Client: The target is the protein-export protein SecB from Alphaproteobacteria, or possibly one domain of it: MSEDQQAGAMEEGIVPLNITHQYVKDLSFENPGAPALFLQPPDGAPDIAIEVNVTADQIGENLFEVNLHVEAQAKAGETVLFITELDYGAIAEVGDIPEEHKQPLILIEVPRMLFPFARAIISNVTRDGGFPPLMISNVDFVDMYRRSTETAE

The starting minibinder is: RNIRVNFENISEEDRELLSAALRELEEEIDEGYELRISIYEEDDALVIVAVAIDRETGRVVGLFFLRYPAGEEITEEFLERLLRRLRRLFEFR

Predicted starting complex, target first:
Amino acid sequence: MSEDQQAGAMEEGIVPLNITHQYVKDLSFENPGAPALFLQPPDGAPDIAIEVNVTADQIGENLFEVNLHVEAQAKAGETVLFITELDYGAIAEVGDIPEEHKQPLILIEVPRMLFPFARAIISNVTRDGGFPPLMISNVDFVDMYRRSTETAE
Amino acid sequence: RNIRVNFENISEEDRELLSAALRELEEEIDEGYELRISIYEEDDALVIVAVAIDRETGRVVGLFFLRYPAGEEITEEFLERLLRRLRRLFEFR
Repeated sequence: MSEDQQAGAMEEGIVPLNITHQYVKDLSFENPGAPALFLQPPDGAPDIAIEVNVTADQIGENLFEVNLHVEAQAKAGETVLFITELDYGAIAEVGDIPEEHKQPLILIEVPRMLFPFARAIISNVTRDGGFPPLMISNVDFVDMYRRSTETAE
Repeated sequence: RNIRVNFENISEEDRELLSAALRELEEEIDEGYELRISIYEEDDALVIVAVAIDRETGRVVGLFFLRYPAGEEITEEFLERLLRRLRRLFEFR
């Protein structure tokens, strides 16, 4: 909560962050075992590997491009079932606030806002690939940020 | 030191492999950056979380998350891929 506040009640309603554009920068899906794997599917649930990267580039005085990269690979033993990769971008406009407060908005809040869209895209492409839709679990970007800043001595 | 790493619930063998690779990466990181890494096992998966920090401003410039199924051997190939991805956190700033 802003500790300032009650004299400027409207200030609590002012969001210093505005996402003006969202877009797929790159999307790929590979299904290397089709059709054989659909005819004789491997036993058991596949092992899923998930990679998420967040980067941000300043593109203007108060404008940033935030890129959410998501990669998912499904394997049964050594056999690859599918690989999918998504680069999902957004243009974020940040209000006039101290620099140290911009970073959490850009690296935590923006990716948090983008993630449901990325999850839906991954779910749709895996379903279209002939697999049960892959619903990637939420990533706790706050916890990610916090864990990395609490490094051992 | 350009890399700070925390291990939780990781075997000594895997710690040694990962530490050796990270020492190699540390020599390649620009002195203006710090990389903070948490490596732990959770729910039968190896989890790696990294934060790239610009030392001059104190700003985080990139975040990395990897969840890799447990039971997979940490190979030279895995280590090379991991290092390449960690390098990217601060190469395009």

Consultant: All the structures and binding effects here are computed predictions, not measurements.

Client: In the first trial, how does F64→M + E72→M affect the binder's recognition of the target?

Consultant: Predicted recognition improves, and this becomes the parent. The starting design has no reliable placement on SecB, but now M64, on the binder's fourth strand, rests against target N53. M72, in a loop, makes no lasting contact. Flexible methionine may fit this polar strand surface better than a rigid ring, though either mutation could be responsible.

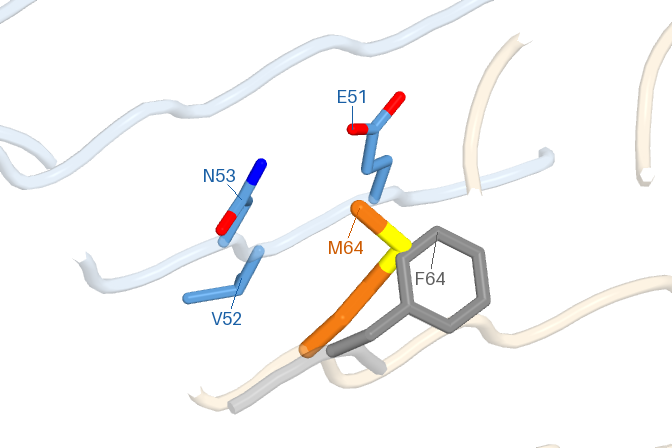
F64→M beside target E51, V52 and N53, with the old side chain gray, the new one orange and target residues blue. Each close-up shows one of several predicted models, with close polar atoms joined by dashes; the text counts only contacts that most of the models share.

Client: Judge the R36→K variant: does binding drop?

Consultant: No, it holds steady in the prediction, and the parent stays. On the binder's second strand, R36 lies against S148 of a target helix, whereas lysine only grazes S148 and T149. The charge is kept, and arginine's broader tip seems dispensable.

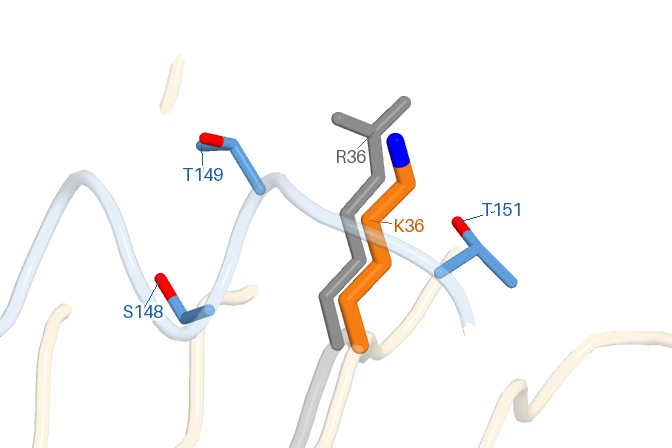
R36→K with target S148, T149 and T151.

Client: Does L66→A impair binding?

Consultant: No, predicted binding is left intact, with no gain to carry forward. Alanine at this fourth-strand position still meets target E51, as leucine does, so the extra bulk apparently adds little. Elsewhere, binder R4 gains a salt bridge to target E153, while binder E8 loses one to target R147.

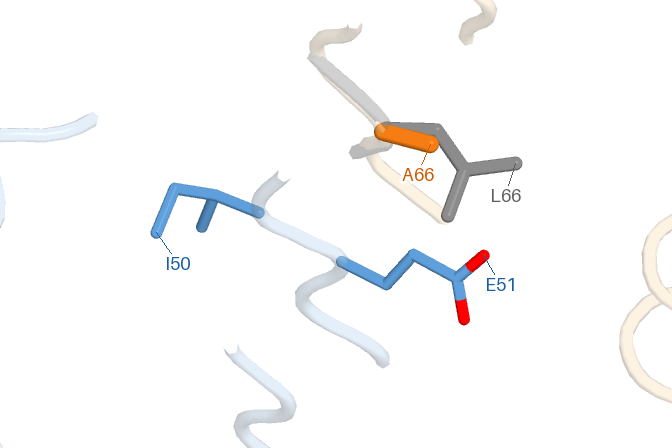
L66→A with target I50 and E51.

Client: Does E8→W + F92→Y undermine what the parent already does well?

Consultant: Yes, it is predicted to, and both are discarded. In the parent, E8 on the first strand pairs with target R147, and loop residue F92 has no steady partner. The variant cannot be placed with confidence. Tryptophan cannot form that salt bridge, but the previous trial loses it harmlessly, so the cause may instead be the bulky ring or the tyrosine.

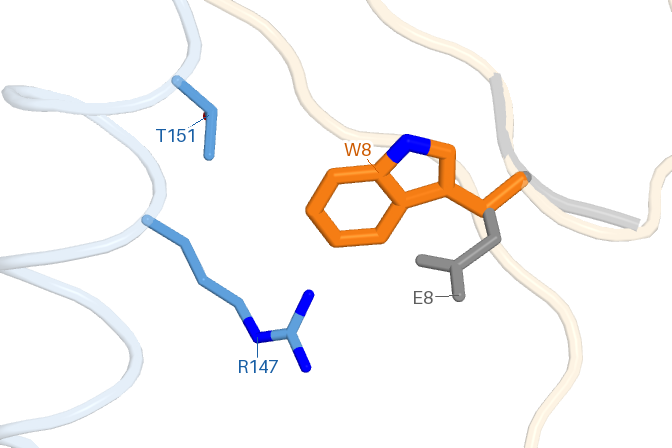
E8→W with target R147 and T151.

Client: What is your verdict on F92→I: a help, a hindrance or neither?

Consultant: Neither, by the prediction, so the parent stands. Phenylalanine makes no lasting contact from this loop, and isoleucine merely brushes target D57. A hydrophobic side chain has little to gain beside a carboxylate.

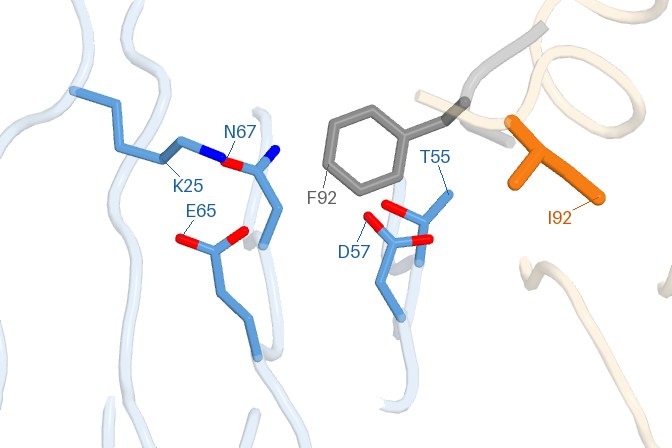
F92→I with target K25, T55, D57, E65 and N67.

Client: What does M64→F + L66→K do to recognition?

Consultant: Predicted recognition suffers badly, and the parent is kept. Its M64 and L66 lie against target N53 and E51, but the variant has no dependable binding arrangement. Restoring the starting phenylalanine may undo the earlier gain, or lysine may disturb the fit along the strand. This trial cannot separate the two.

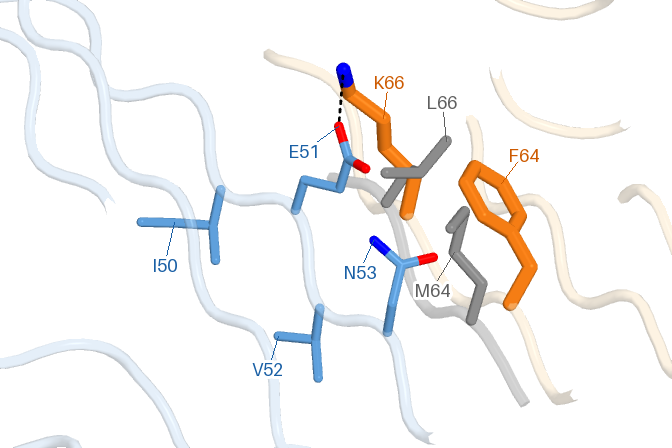
M64→F and L66→K with target I50, E51, V52 and N53.

Client: Does binding drop with L66→N?

Consultant: No, modelled binding holds steady, and L66 stays. Asparagine keeps leucine's contact with target E51 and adds a hydrogen bond to the backbone of target V52, for no net benefit. Together with alanine, this suggests the position accepts small or medium uncharged side chains, polar or not.

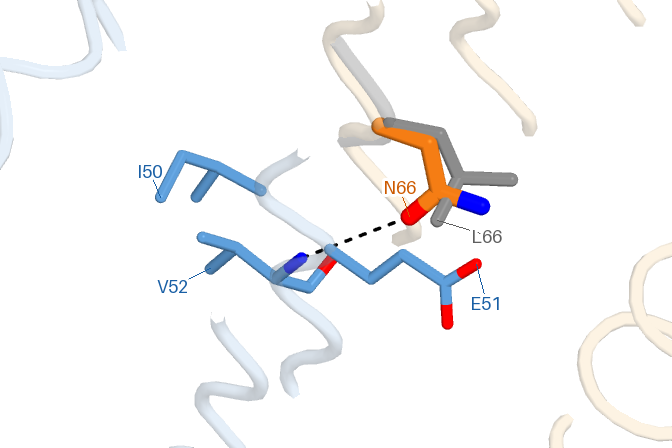
L66→N with target I50, E51 and V52.

Client: Is binding impaired by F92→D?

Consultant: No, it is expected to remain about the same, and the parent is unchanged. Neither phenylalanine nor aspartate holds on to the target. With both isoleucine and a charged residue tolerated, this position probably contributes little to the interface.

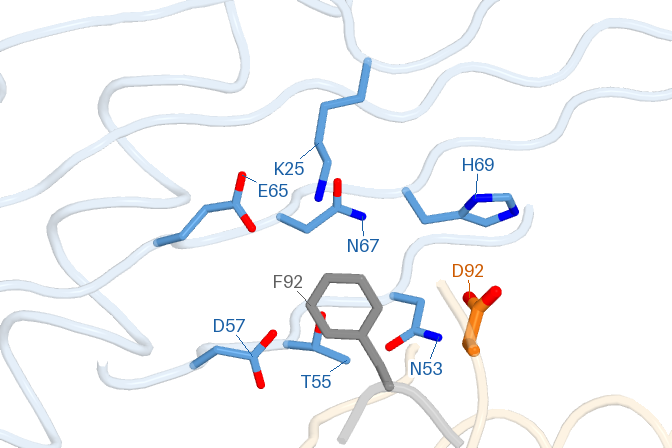
F92→D with target K25, N53, T55, D57, E65, N67 and H69.

Client: Does L66→F + P69→K undermine the parent's strengths?

Consultant: Yes, severely in the prediction, so neither is kept. In the parent, L66 meets target E51, and P69, further along the same strand, nestles against target D47, I48 and A49. The variant finds no convincing position on SecB. Lysine may lose proline's compact fit and backbone restraint, or phenylalanine may crowd the strand.

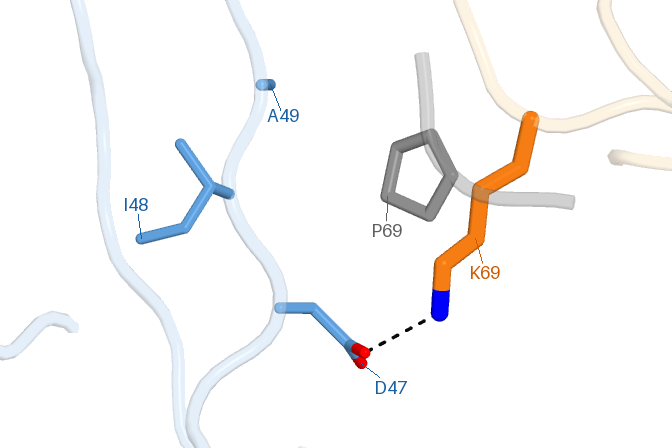
P69→K with target D47, I48 and A49.

Client: Is F65→N a help, a hindrance or neither?

Consultant: A predicted help, and it gives us a new parent. F65, on the fourth strand, forms a backbone hydrogen bond with target V52, and lies against target V52, V139 and M144. Asparagine keeps the backbone bond and the M144 contact, while the salt bridge from binder E8 to target R147 disappears. Fewer contacts do not explain a gain. Perhaps the smaller side chain lets the two strands sit together more easily.

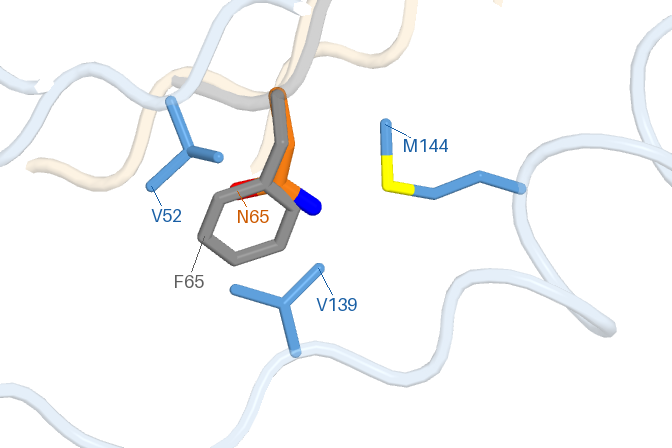
F65→N with target V52, V139 and M144.

Client: How does recognition respond to L66→K + F78→I + R85→N?

Consultant: It suffers greatly in the prediction, and all three are dropped. K66 keeps the contact with target E51 and adds a salt bridge to it. On the binder's second helix, R85 bridges to target E51 and E71, whereas N85 touches E51 and hydrogen-bonds to it. Position 78, in the same helix, has no steady target contact either way. Binder V61 also gains a backbone bond with target A56. Losing arginine's charge pairs could matter, but L66→K now appears in a second large setback.

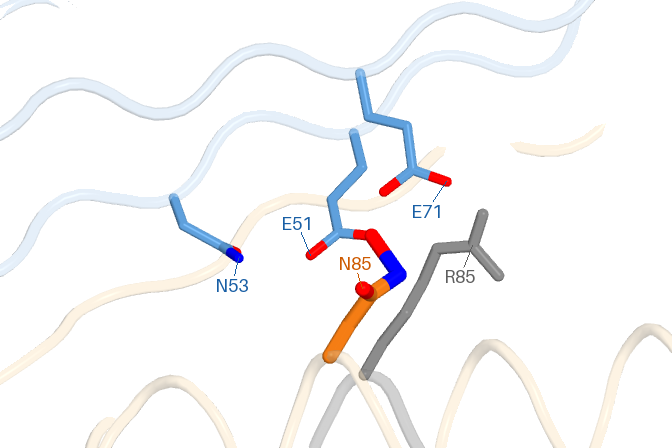
R85→N with target E51, N53 and E71.

Client: Judge Y40→F + V51→I + R67→A: does binding drop?

Consultant: Yes, predicted binding drops sharply, and the parent stays. Its Y40, on the second strand, skims target R147, V51 on the third rests against target S148, and R67 on the fourth pairs its backbone with target I50. The variant's placement is uncertain altogether. Alanine can still make backbone bonds but favors strands less, and isoleucine might crowd the target helix. No single mutation can be blamed.

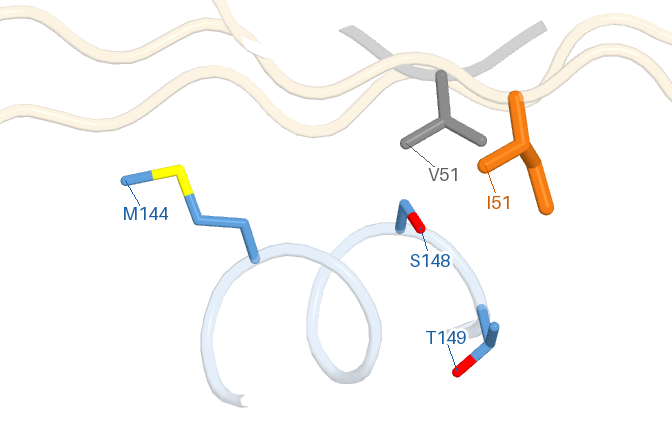
Binder V51→I with target M144, S148 and T149.

Client: Does R36→K + L66→K impair binding?

Consultant: Yes, predicted binding is heavily impaired, and the pair is rejected. In this parent, R36 hydrogen-bonds to the backbone of target S148 and L66 lies against target E51, but the variant cannot be reliably positioned. Since R36→K alone is neutral in an earlier parent, K66 is the likelier cause.

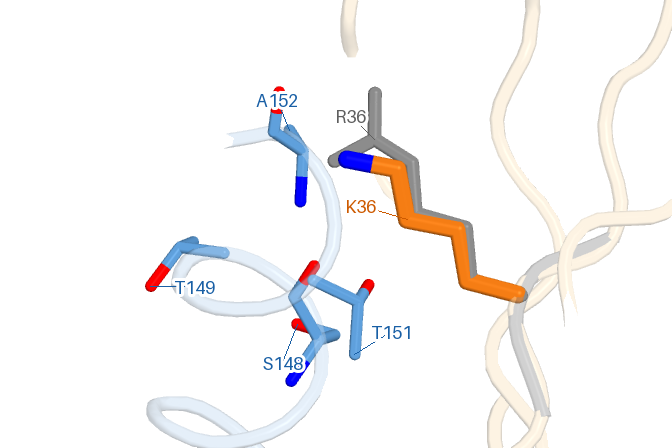
R36→K with target S148, T149, T151 and A152, with the variant laid onto the earlier design's pose.

Client: Does R36→K + E73→R + R85→N undermine what the parent does well?

Consultant: No, it is predicted to build on it, and it becomes the parent. Where R36 bonds to the backbone of target S148, K36 reaches the backbones of both S148 and E150, and rests on S148. N85 replaces arginine's salt bridges to target E51 and E71 with hydrogen bonds, still touching E51, while binder R84 takes up a salt bridge to E71. Binder L63 gains contact with target Y145, and binder M72 with target D47.

Loop position 73 has no lasting partner before or after, although a positive charge might suit this acidic target. The credit belongs to the set, but K36 and N85 are evidently both compatible with a predicted gain.

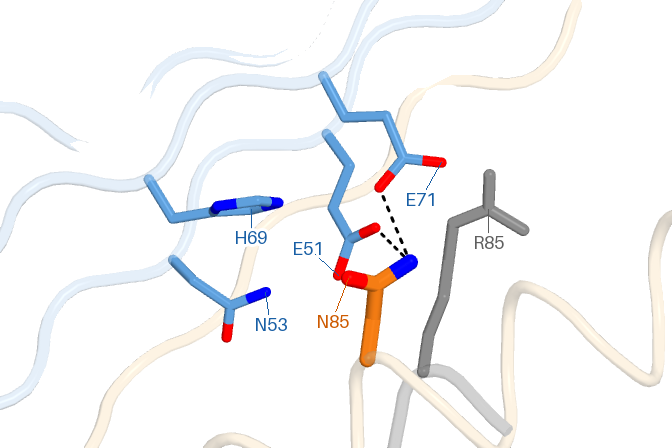
R85→N with target E51, N53, H69 and E71.

Client: And your verdict on N2→S + V51→A + L66→K: help, hindrance or neither?

Consultant: A major hindrance in the prediction, so the parent remains. Loop position 2 has no steady contact with either residue. Binder V51 touches target R147 and S148, but alanine reaches only S148. The grip on that helix loosens further as binder K36 loses its hydrogen bond to S148, S38 its bond to R147, and V49 its contact with M144.

K66 again touches target E51 and forms a salt bridge with it. Binder V61 gains a backbone bond with target A56, and binder R88 engages target H69 and D87, but these do not compensate. The smaller alanine may contribute, yet every variant carrying K66 fares far worse, though that mutation is never tried alone.

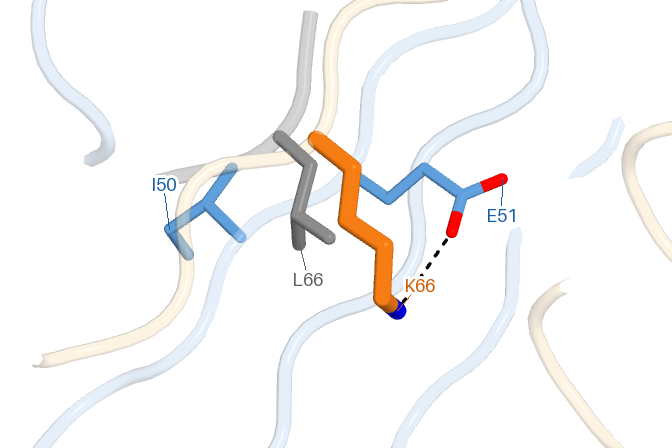
L66→K with target I50 and E51.

Client: Which design is best overall?

Consultant: The one carrying R36→K + F64→M + F65→N + E72→M + E73→R + R85→N. It is predicted to bind far better than the start, with a confidently modelled interface: RNIRVNFENISEEDRELLSAALRELEEEIDEGYELKISIYEEDDALVIVAVAIDRETGRVVGLMNLRYPAGMRITEEFLERLLRNLRRLFEFR

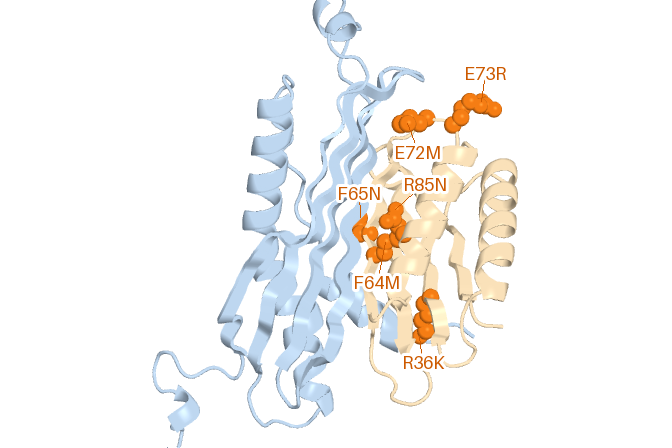
The whole final complex, with the target pale blue, the binder pale orange and side chains that differ from the start as orange spheres.

Client: What does this target want from a binder?

Consultant: The predictions favor a strand laid alongside SecB's own, with the backbones of binder L63, N65 and R67 bonded to target V54, V52 and I50. Along it, they favor asparagine over phenylalanine at 65 and a modest uncharged residue at 66. M64 and P69 are worth keeping, though their evidence comes from combined mutations.

Against the target's helices, the model uses aliphatic side chains: binder V49, V51 and I53 along M144, R147 and S148, and binder V60 and L63 against L107 and Y145. Binder K36 and S38 add hydrogen bonds there.

Acidic patches are met by basic or hydrogen-bonding groups: binder R59 at target E99, R81 and R84 at E71, N85 at E51 and E71, and R93 at D57. Binder position 92 offers little.

The predictions argue most consistently against lysine at 66, even when it forms a salt bridge. More tentatively, they discourage aromatic rings at 64 and 66, replacing P69, and resizing binder V51. Overall, they favor a comfortable fit along the paired strands over extra bulk or extra charge pairs.